Student: The target is the probable chemoreceptor glutamine deamidase CheD from a Bacillota bacterium.

Target sequence: MTELFVNIGELKVLRGKGKLIAIGLGSCVGVALIDAEEQVAGLAHVFLHTSNNRQSETQPGKFADTAIDALLEAVLRQGAKRERLQAKIAGGACLFPSISGATTCVGELNVQAVLKHLGKAGIVLAGKDVGGSLGRKMTVDVSDGSVFVQTIGQEPRRM

Starting minibinder: MRKRFPARVAREKLATLDSAWDSYAEAWRSTSSESEREELERKMLNADQQMRELLIYLEEEEQ

Here is the predicted structure of the unmutated complex.
């Protein structure tokens, strides 16, 4: 049984069977693109809302503005159909909400950037488990397209 | 983070924290202990937070 871990700034795709797993989602956003009928899914572990940081060439999955396009291209290459793709996202916690007021919640910025680029790509958002102040683990079962999220110390929940 | 770091030093610290995060993630995969996994997840979140503080610092210096 294949389990692929998707670390900060990575993106990976599986076809048929296996699990895609992102651990340590704090302010990062896990973005899953899923074609359940074709049994193709991809998962990106998005760290930053924009590639303006100029460190994007080696890890296109690291930034929201490059990660969505790269993930989409990767799942389509594996046979997913664009019209069947559904997105599910998790993470975007606000770890230090009181440090400099409401405008410095990086998790919210990451979520907003991911949502913006999903909308620009025309991908249906089928699930969202974001915000709060606790870390998450996100698991995508490629065989049936199911997605589970688990907050530290709590039971897993289906998205 | 205060203005005690030149931009080059802040970028070096970012790379160190990124590597530490990867090491915690690898250790997480290598253990079956739930308590160890929870501790490692907290270390990953702490490293993540430190990286974000440095990125905010670097963005302010570029203004």
């Amino acid at each position: 049984m294949t389990e692929l871990f998707v670390n900060i700034g990575e993106l990976k795709v599986l076809r048929g069977k296996g699990k895609l797993i992102a651990i340590g989602l704090g302010s990062c956003v896990g973005v899953a693109l899923i074609d359940a009928e074709e049994q193709v899914a991809g998962l990106a572990h998005v760290f930053l809302h924009t590639s303006n940081n100029r460190q994007s060439e080696t890890q296109p999955g690291k930034f929201a503005d490059t990660a969505i396009d790269a993930l989409l291209e990767a799942v389509l290459r594996q046979g997913a159909k664009r019209e069947r793709l559904q997105a599910k996202i998790a993470g975007g916690a606000c770890l230090f909400p009181s440090i400099s007021g409401a405008t410095t919640c990086v998790g919210e910025l990451n979520v907003q950037a991911v949502l913006k680029h999903l909308g620009k790509a025309g991908i249906v958002l089928a699930g969202k488990d974001v915000g709060g102040s606790l870390g998450r683990k996100m698991t995508v079962d490629v065989s049936d397209g199911s997605v589970f999220v688990q907050t530290i110390g709590q039971e897993p929940r289906r998205m | 983070m205060r203005k005690r770091f030149p931009a080059r030093v802040a970028r070096e610290k970012l790379a160190t924290l990124d590597s530490a995060w990867d090491s915690y993630a690898e250790a997480w995969r290598s253990t079956s202990s739930e308590s160890e996994r929870e501790e490692l997840e907290r270390k990953m979140l702490n490293a993540d937070q430190q990286m974000r503080e440095l990125l905010i610092y670097l963005e302010e210096e570029e203004q």

Tutor: Every structure and binding outcome here is computed, not measured.

Student: Are histidine in place of the binder's Arg52 and glutamine in place of Glu53 likely to make it stickier?

Tutor: Yes, likely much stickier, so both carry forward. On the second helix, His52 keeps arginine's contacts with target Ser27, Phe47 and Val106, including a hydrogen bond to Phe47's backbone. Gln53 newly touches target Ile99, and binder Asp48 gains a bond to target Ser27's backbone. The compact ring may fit better, but neither mutation is tested alone.

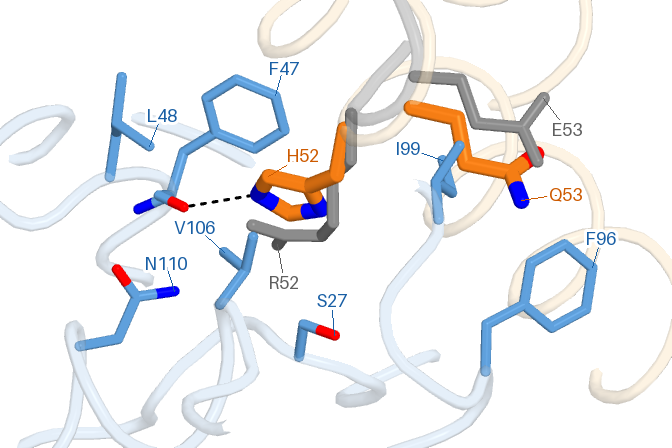
Histidine at 52 and glutamine at 53 near target Phe47 and Ile99, with old side chains gray, new ones orange and target residues blue. Throughout, dashed lines are the polar contacts of just the one model drawn; some don't hold up in repeat predictions, and the text doesn't count them.

Student: I'm tempted to skip serine in place of Glu34 with tryptophan in place of Met44. Would I miss a better binder?

Tutor: No, skip it; predicted binding falls sharply, with no reliable placement on the target. Glu34 has no lasting contact, while Met44 lies against target Ile23 and Gly24, where tryptophan may be too bulky.

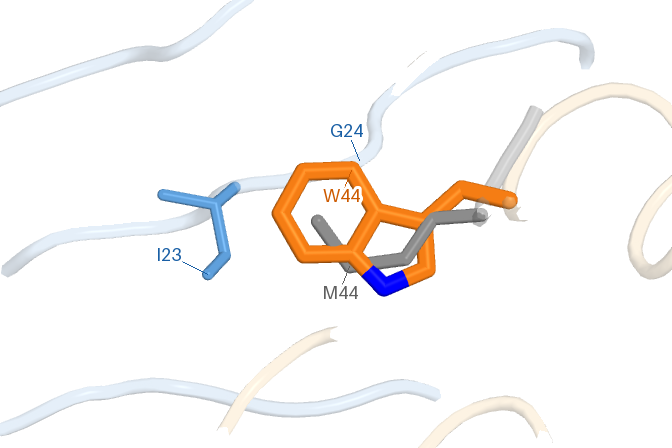
Tryptophan in place of Met44, by target Ile23 and Gly24.

Student: Next come serines in place of Glu38 and Arg42, tyrosine in place of Gln49 and arginine in place of Glu59. Is the effect on affinity positive, negative or null?

Tutor: Null, as predicted, so none stays. Positions 38 and 42 only graze the target beforehand, and Tyr49 meets target Phe96 as glutamine does. Arg59 trades a salt bridge with target Arg54 for a bond to Thr50's backbone, perhaps an even exchange.

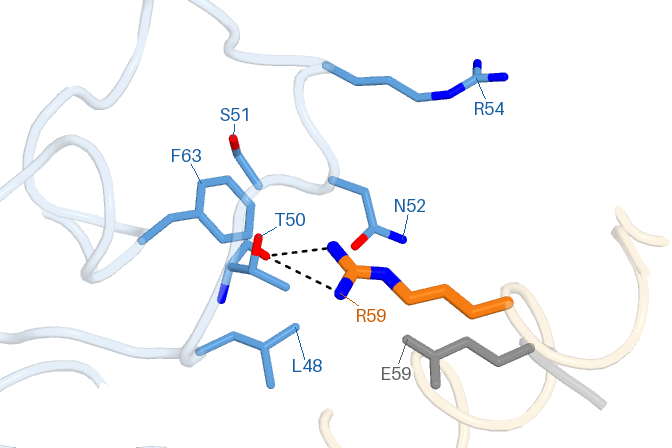
Arginine in place of Glu59, near target Thr50 and Arg54.

Student: Would valine in place of Ala25, tyrosine in place of Trp28, tryptophan in place of Glu41 and arginine in place of Gln49 make it stickier?

Tutor: Yes, likely stickier, and all are kept. Glu41 touches only target Ile152, whereas tryptophan's broad ring also covers Ile23, Arg136, Lys137, Gln150 and Thr151. On the first helix, Val25 reaches target Phe5 and Tyr28 hydrogen-bonds to Lys137. Arg49 adds contact with target Leu95. Burying more surface plausibly helps, though the credit belongs to the group.

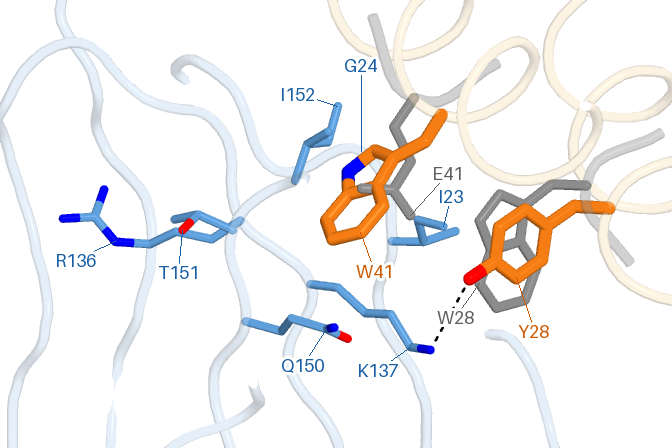
Tryptophan at 41 and tyrosine at 28, by target Ile23, Lys137 and Ile152.

Student: If I pass over glutamate in place of the binder's Phe5 and alanine in place of Leu55, do I lose a better binder?

Tutor: Yes, it is predicted to bind better and becomes the best design so far. The contacts don't explain why. Loop position 5 stays off the target, Ala55 touches target Phe47 and Leu48 as leucine does, and binder Glu59 even loses its salt bridge.

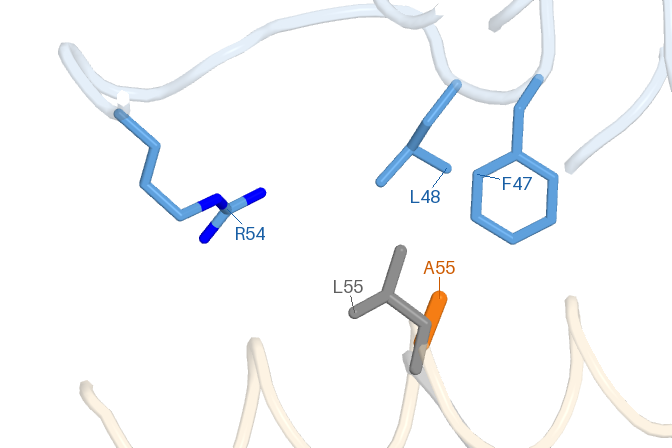
Alanine in place of Leu55, beside target Phe47 and Leu48.

Student: What is the effect of tyrosine in place of Val25, valine in place of Arg49, asparagine in place of His52 and isoleucine in place of Glu62?

Tutor: Strongly negative in the prediction, so they are discarded. Asn52 bonds to target Asn110 but loses the Phe47 backbone bond and contact with Cys28 and Phe96. Tyr25 shifts from target Phe5 to Asn7 and Ile23, Ile62 gives up a salt bridge with target Arg54, and Val49 keeps arginine's partners. Several losses may add up.

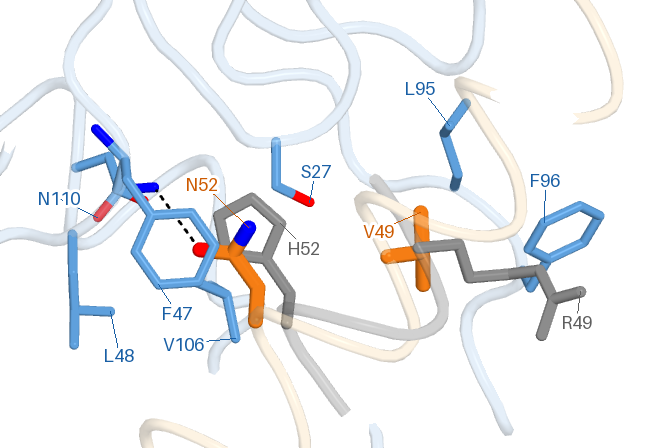
Asparagine at 52 and valine at 49, near target Phe47, Phe96 and Asn110.

Student: Is it likely stickier with tyrosine in place of Asp48 and isoleucine in place of Glu59?

Tutor: No, likely far less sticky, and no convincing complex emerges. Glu59 only brushes the target, but Asp48 bonds to the backbone of target Gly26, Ser27 and Cys28. A small carboxylate suits a loop's backbone amides, and tyrosine probably cannot take over that role.

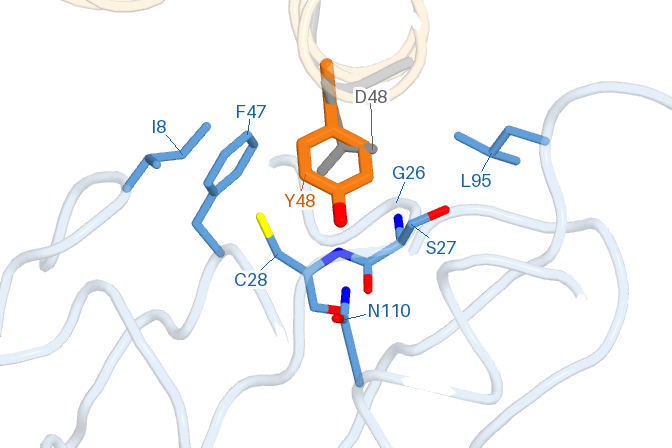
Tyrosine in place of Asp48, laid onto the earlier design's pose by target Gly26, Ser27 and Cys28.

Student: Would dropping phenylalanine in place of Tyr28 with glutamate in place of Asp48 cost me a better binder?

Tutor: No, drop it; modelled binding declines. Phe28 still rests on target Phe5 and Ile23 but lacks the hydroxyl that bonds to Lys137. Glu48 keeps the loop bonds, though its extra length may fit less well. Either could be responsible.

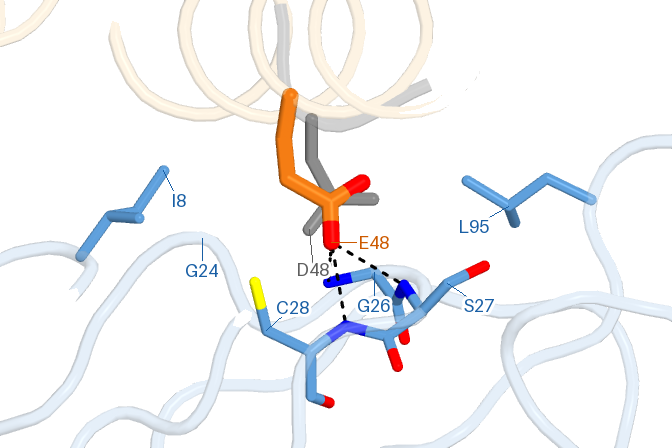
Glutamate in place of Asp48, near target Gly26, Ser27 and Cys28.

Student: Take glutamine in place of Met44, leucine in place of Ala55, arginine in place of Glu59 and aspartate in place of Glu62. Positive, negative or null?

Tutor: Predicted to be strongly negative, so none is kept. The contacts say little: positions 44, 55 and 62 keep their partners, and Arg59 gains bonds to the backbone of target Thr50 and Ser51. Polar glutamine may suit target Ile23 poorly, or leucine may crowd Phe47 and Leu48.

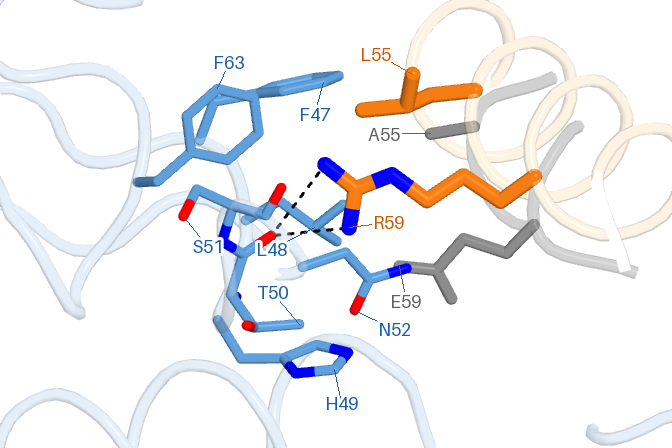
Arginine at 59 and leucine at 55, near target Phe47, Leu48 and Thr50.

Student: Should asparagine in place of Trp21 and alanine in place of Glu62 make it stickier?

Tutor: Yes, likely stickier, and both carry forward. Asn21 gives up tryptophan's contacts with target Asn7, Gly24 and His45 and only skims Ile8, while Ala62 loses the Arg54 salt bridge. However, binder Met44 now reaches target Gly24, and His52 bonds to target Asn110. Shedding bulk may let the helices settle better.

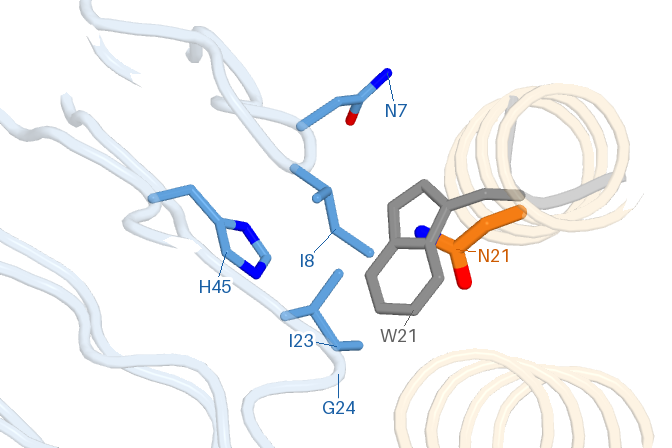
Asparagine in place of Trp21, near target Asn7, Ile8 and His45.

Student: Suppose I leave out valine in place of Trp41 with phenylalanine in place of His52. Am I missing a better binder?

Tutor: No, leave it out; expected binding weakens. Val41 retains only target Ile23 and Ile152. Phe52 fills histidine's site but has no ring nitrogens to bond with target Phe47's backbone or Asn110. Both losses could matter.

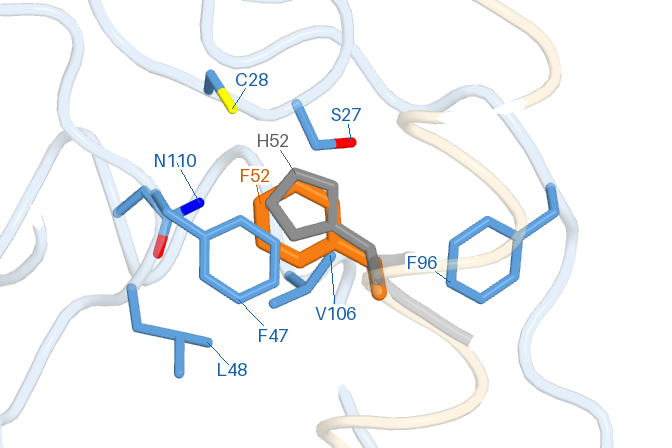
Phenylalanine in place of His52, by target Phe47 and Asn110.

Student: Which way does affinity go with isoleucine in place of Arg29 and serine in place of Arg42?

Tutor: Neither way, by prediction, so the arginines stay. Ile29 still lies against target Phe5, and Ser42 loosens contact with target Ile152. Neither positive charge seems necessary.

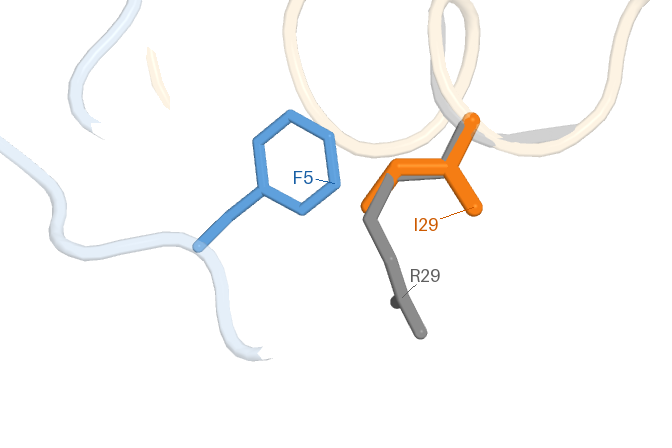
Isoleucine in place of Arg29, beside target Phe5.

Student: Are serine in place of Asp22 and lysine in place of Asp48 likely to add stickiness?

Tutor: No, likely less sticky, so neither stays. Ser22 preserves the bond to target Asn7. Lys48 leaves the Gly26 to Cys28 loop, bonding instead to target His45 and the backbone of Ile23 and Gly24, and binder His52 loses its Asn110 bond. Lysine donates hydrogen bonds where that loop apparently wants an acceptor.

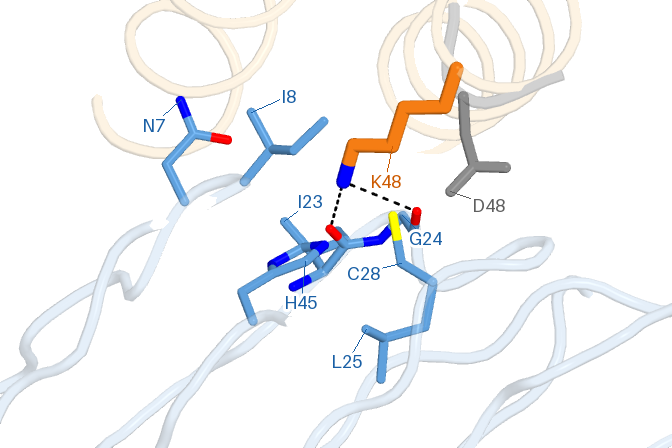
Lysine in place of Asp48, near target Ile23, Gly24 and His45.

Student: I'm inclined to drop leucine in place of Tyr28 with valine in place of Met51. Would a better binder slip by?

Tutor: No, drop it; predicted binding is far poorer, with no dependable docked structure. Leucine lacks the ring and hydroxyl that meet target Phe5, Ile23 and Lys137. Valine may be too short to span target Ile8 and Phe47 as Met51 does.

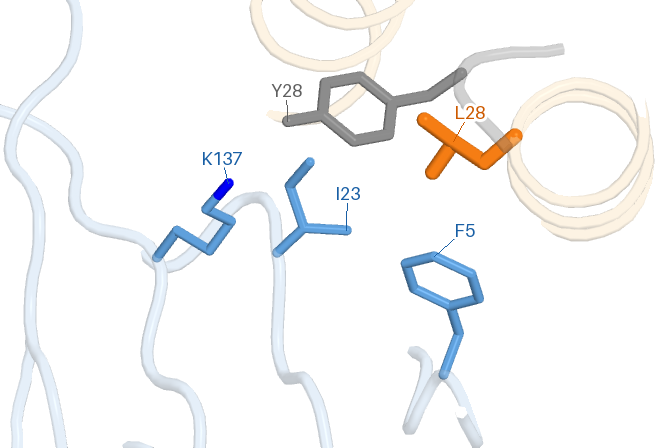
Leucine in place of Tyr28, by target Phe5, Ile23 and Lys137.

Student: What about arginine in place of Lys3, serine in place of Asp22, lysine in place of Arg29 and phenylalanine in place of Trp41: positive, negative or null?

Tutor: Null in the model, so the best design so far stands. Position 3 stays clear of the target, Ser22 just grazes target Asn7, and Lys29 still meets target Phe5. Phe41 keeps target Ile23, Arg136 and Ile152 and adds Gly24 and Gly135, suggesting a smaller aromatic ring can serve.

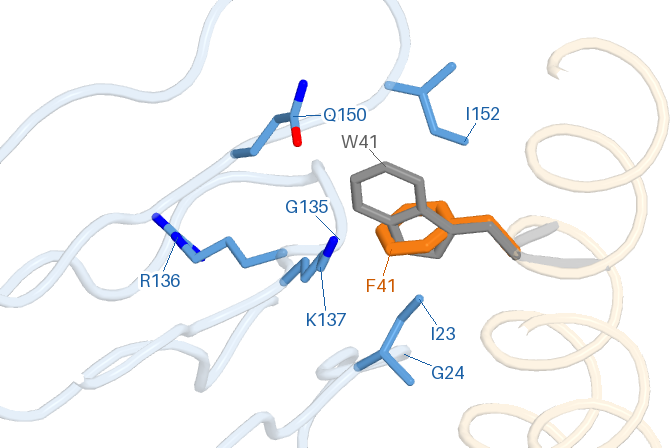
Phenylalanine in place of Trp41, by target Ile23, Arg136 and Ile152.

Student: Is it likely stickier with isoleucine in place of Arg29, glutamine in place of Trp41, tyrosine in place of His52 and valine in place of Gln53?

Tutor: No, likely much less sticky, and the binder finds no credible position. Ile29 is tolerated earlier, so suspicion falls on the others. Gln41 removes the broad ring, Tyr52 may overfill the site by target Phe47 and Asn110, and Val53 may not reach target Phe96.

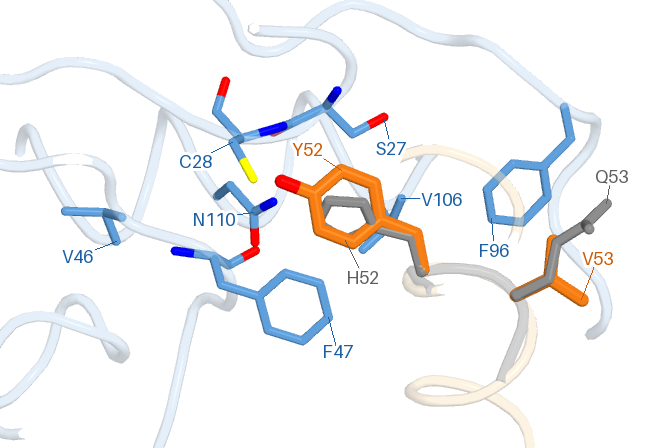
Tyrosine at 52 and valine at 53, laid onto the earlier design's pose near target Phe47, Phe96 and Asn110.

Student: Which design is best overall?

Tutor: The one from the step introducing Asn21 and Ala62. It has a confidently modelled interface and is predicted to bind far better than the start.

Final sequence: MRKREPARVAREKLATLDSANDSYVEAYRSTSSESEREELWRKMLNADRQMHQLAIYLEEEAQ

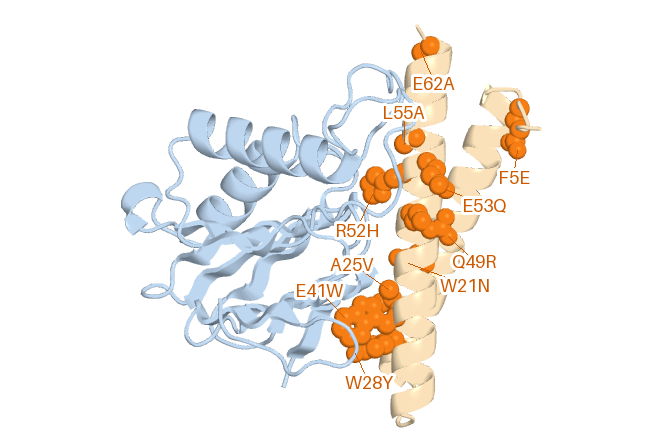
The final complex, with the target pale blue, the binder pale orange and side chains that differ from the start as orange spheres.

Student: So what does this target want?

Tutor: The predictions favor aspartate at binder position 48, facing the target's Gly26 to Cys28 backbone, and histidine at 52, bonding to target Phe47 and Asn110. They favor an aromatic ring at 41 over target Ile23 and Ile152, and tyrosine at 28 reaching target Lys137. Methionines at 44 and 51 supply flexible hydrophobic contact, smaller residues at 21 and 55 accompany gains, and 29 and 42 appear tolerant. They argue against bulk at 44, a ring or positive charge at 48, replacing His52, and losing the rings at 28 or 41. Since the mutations come in groups, each single-position preference remains an inference.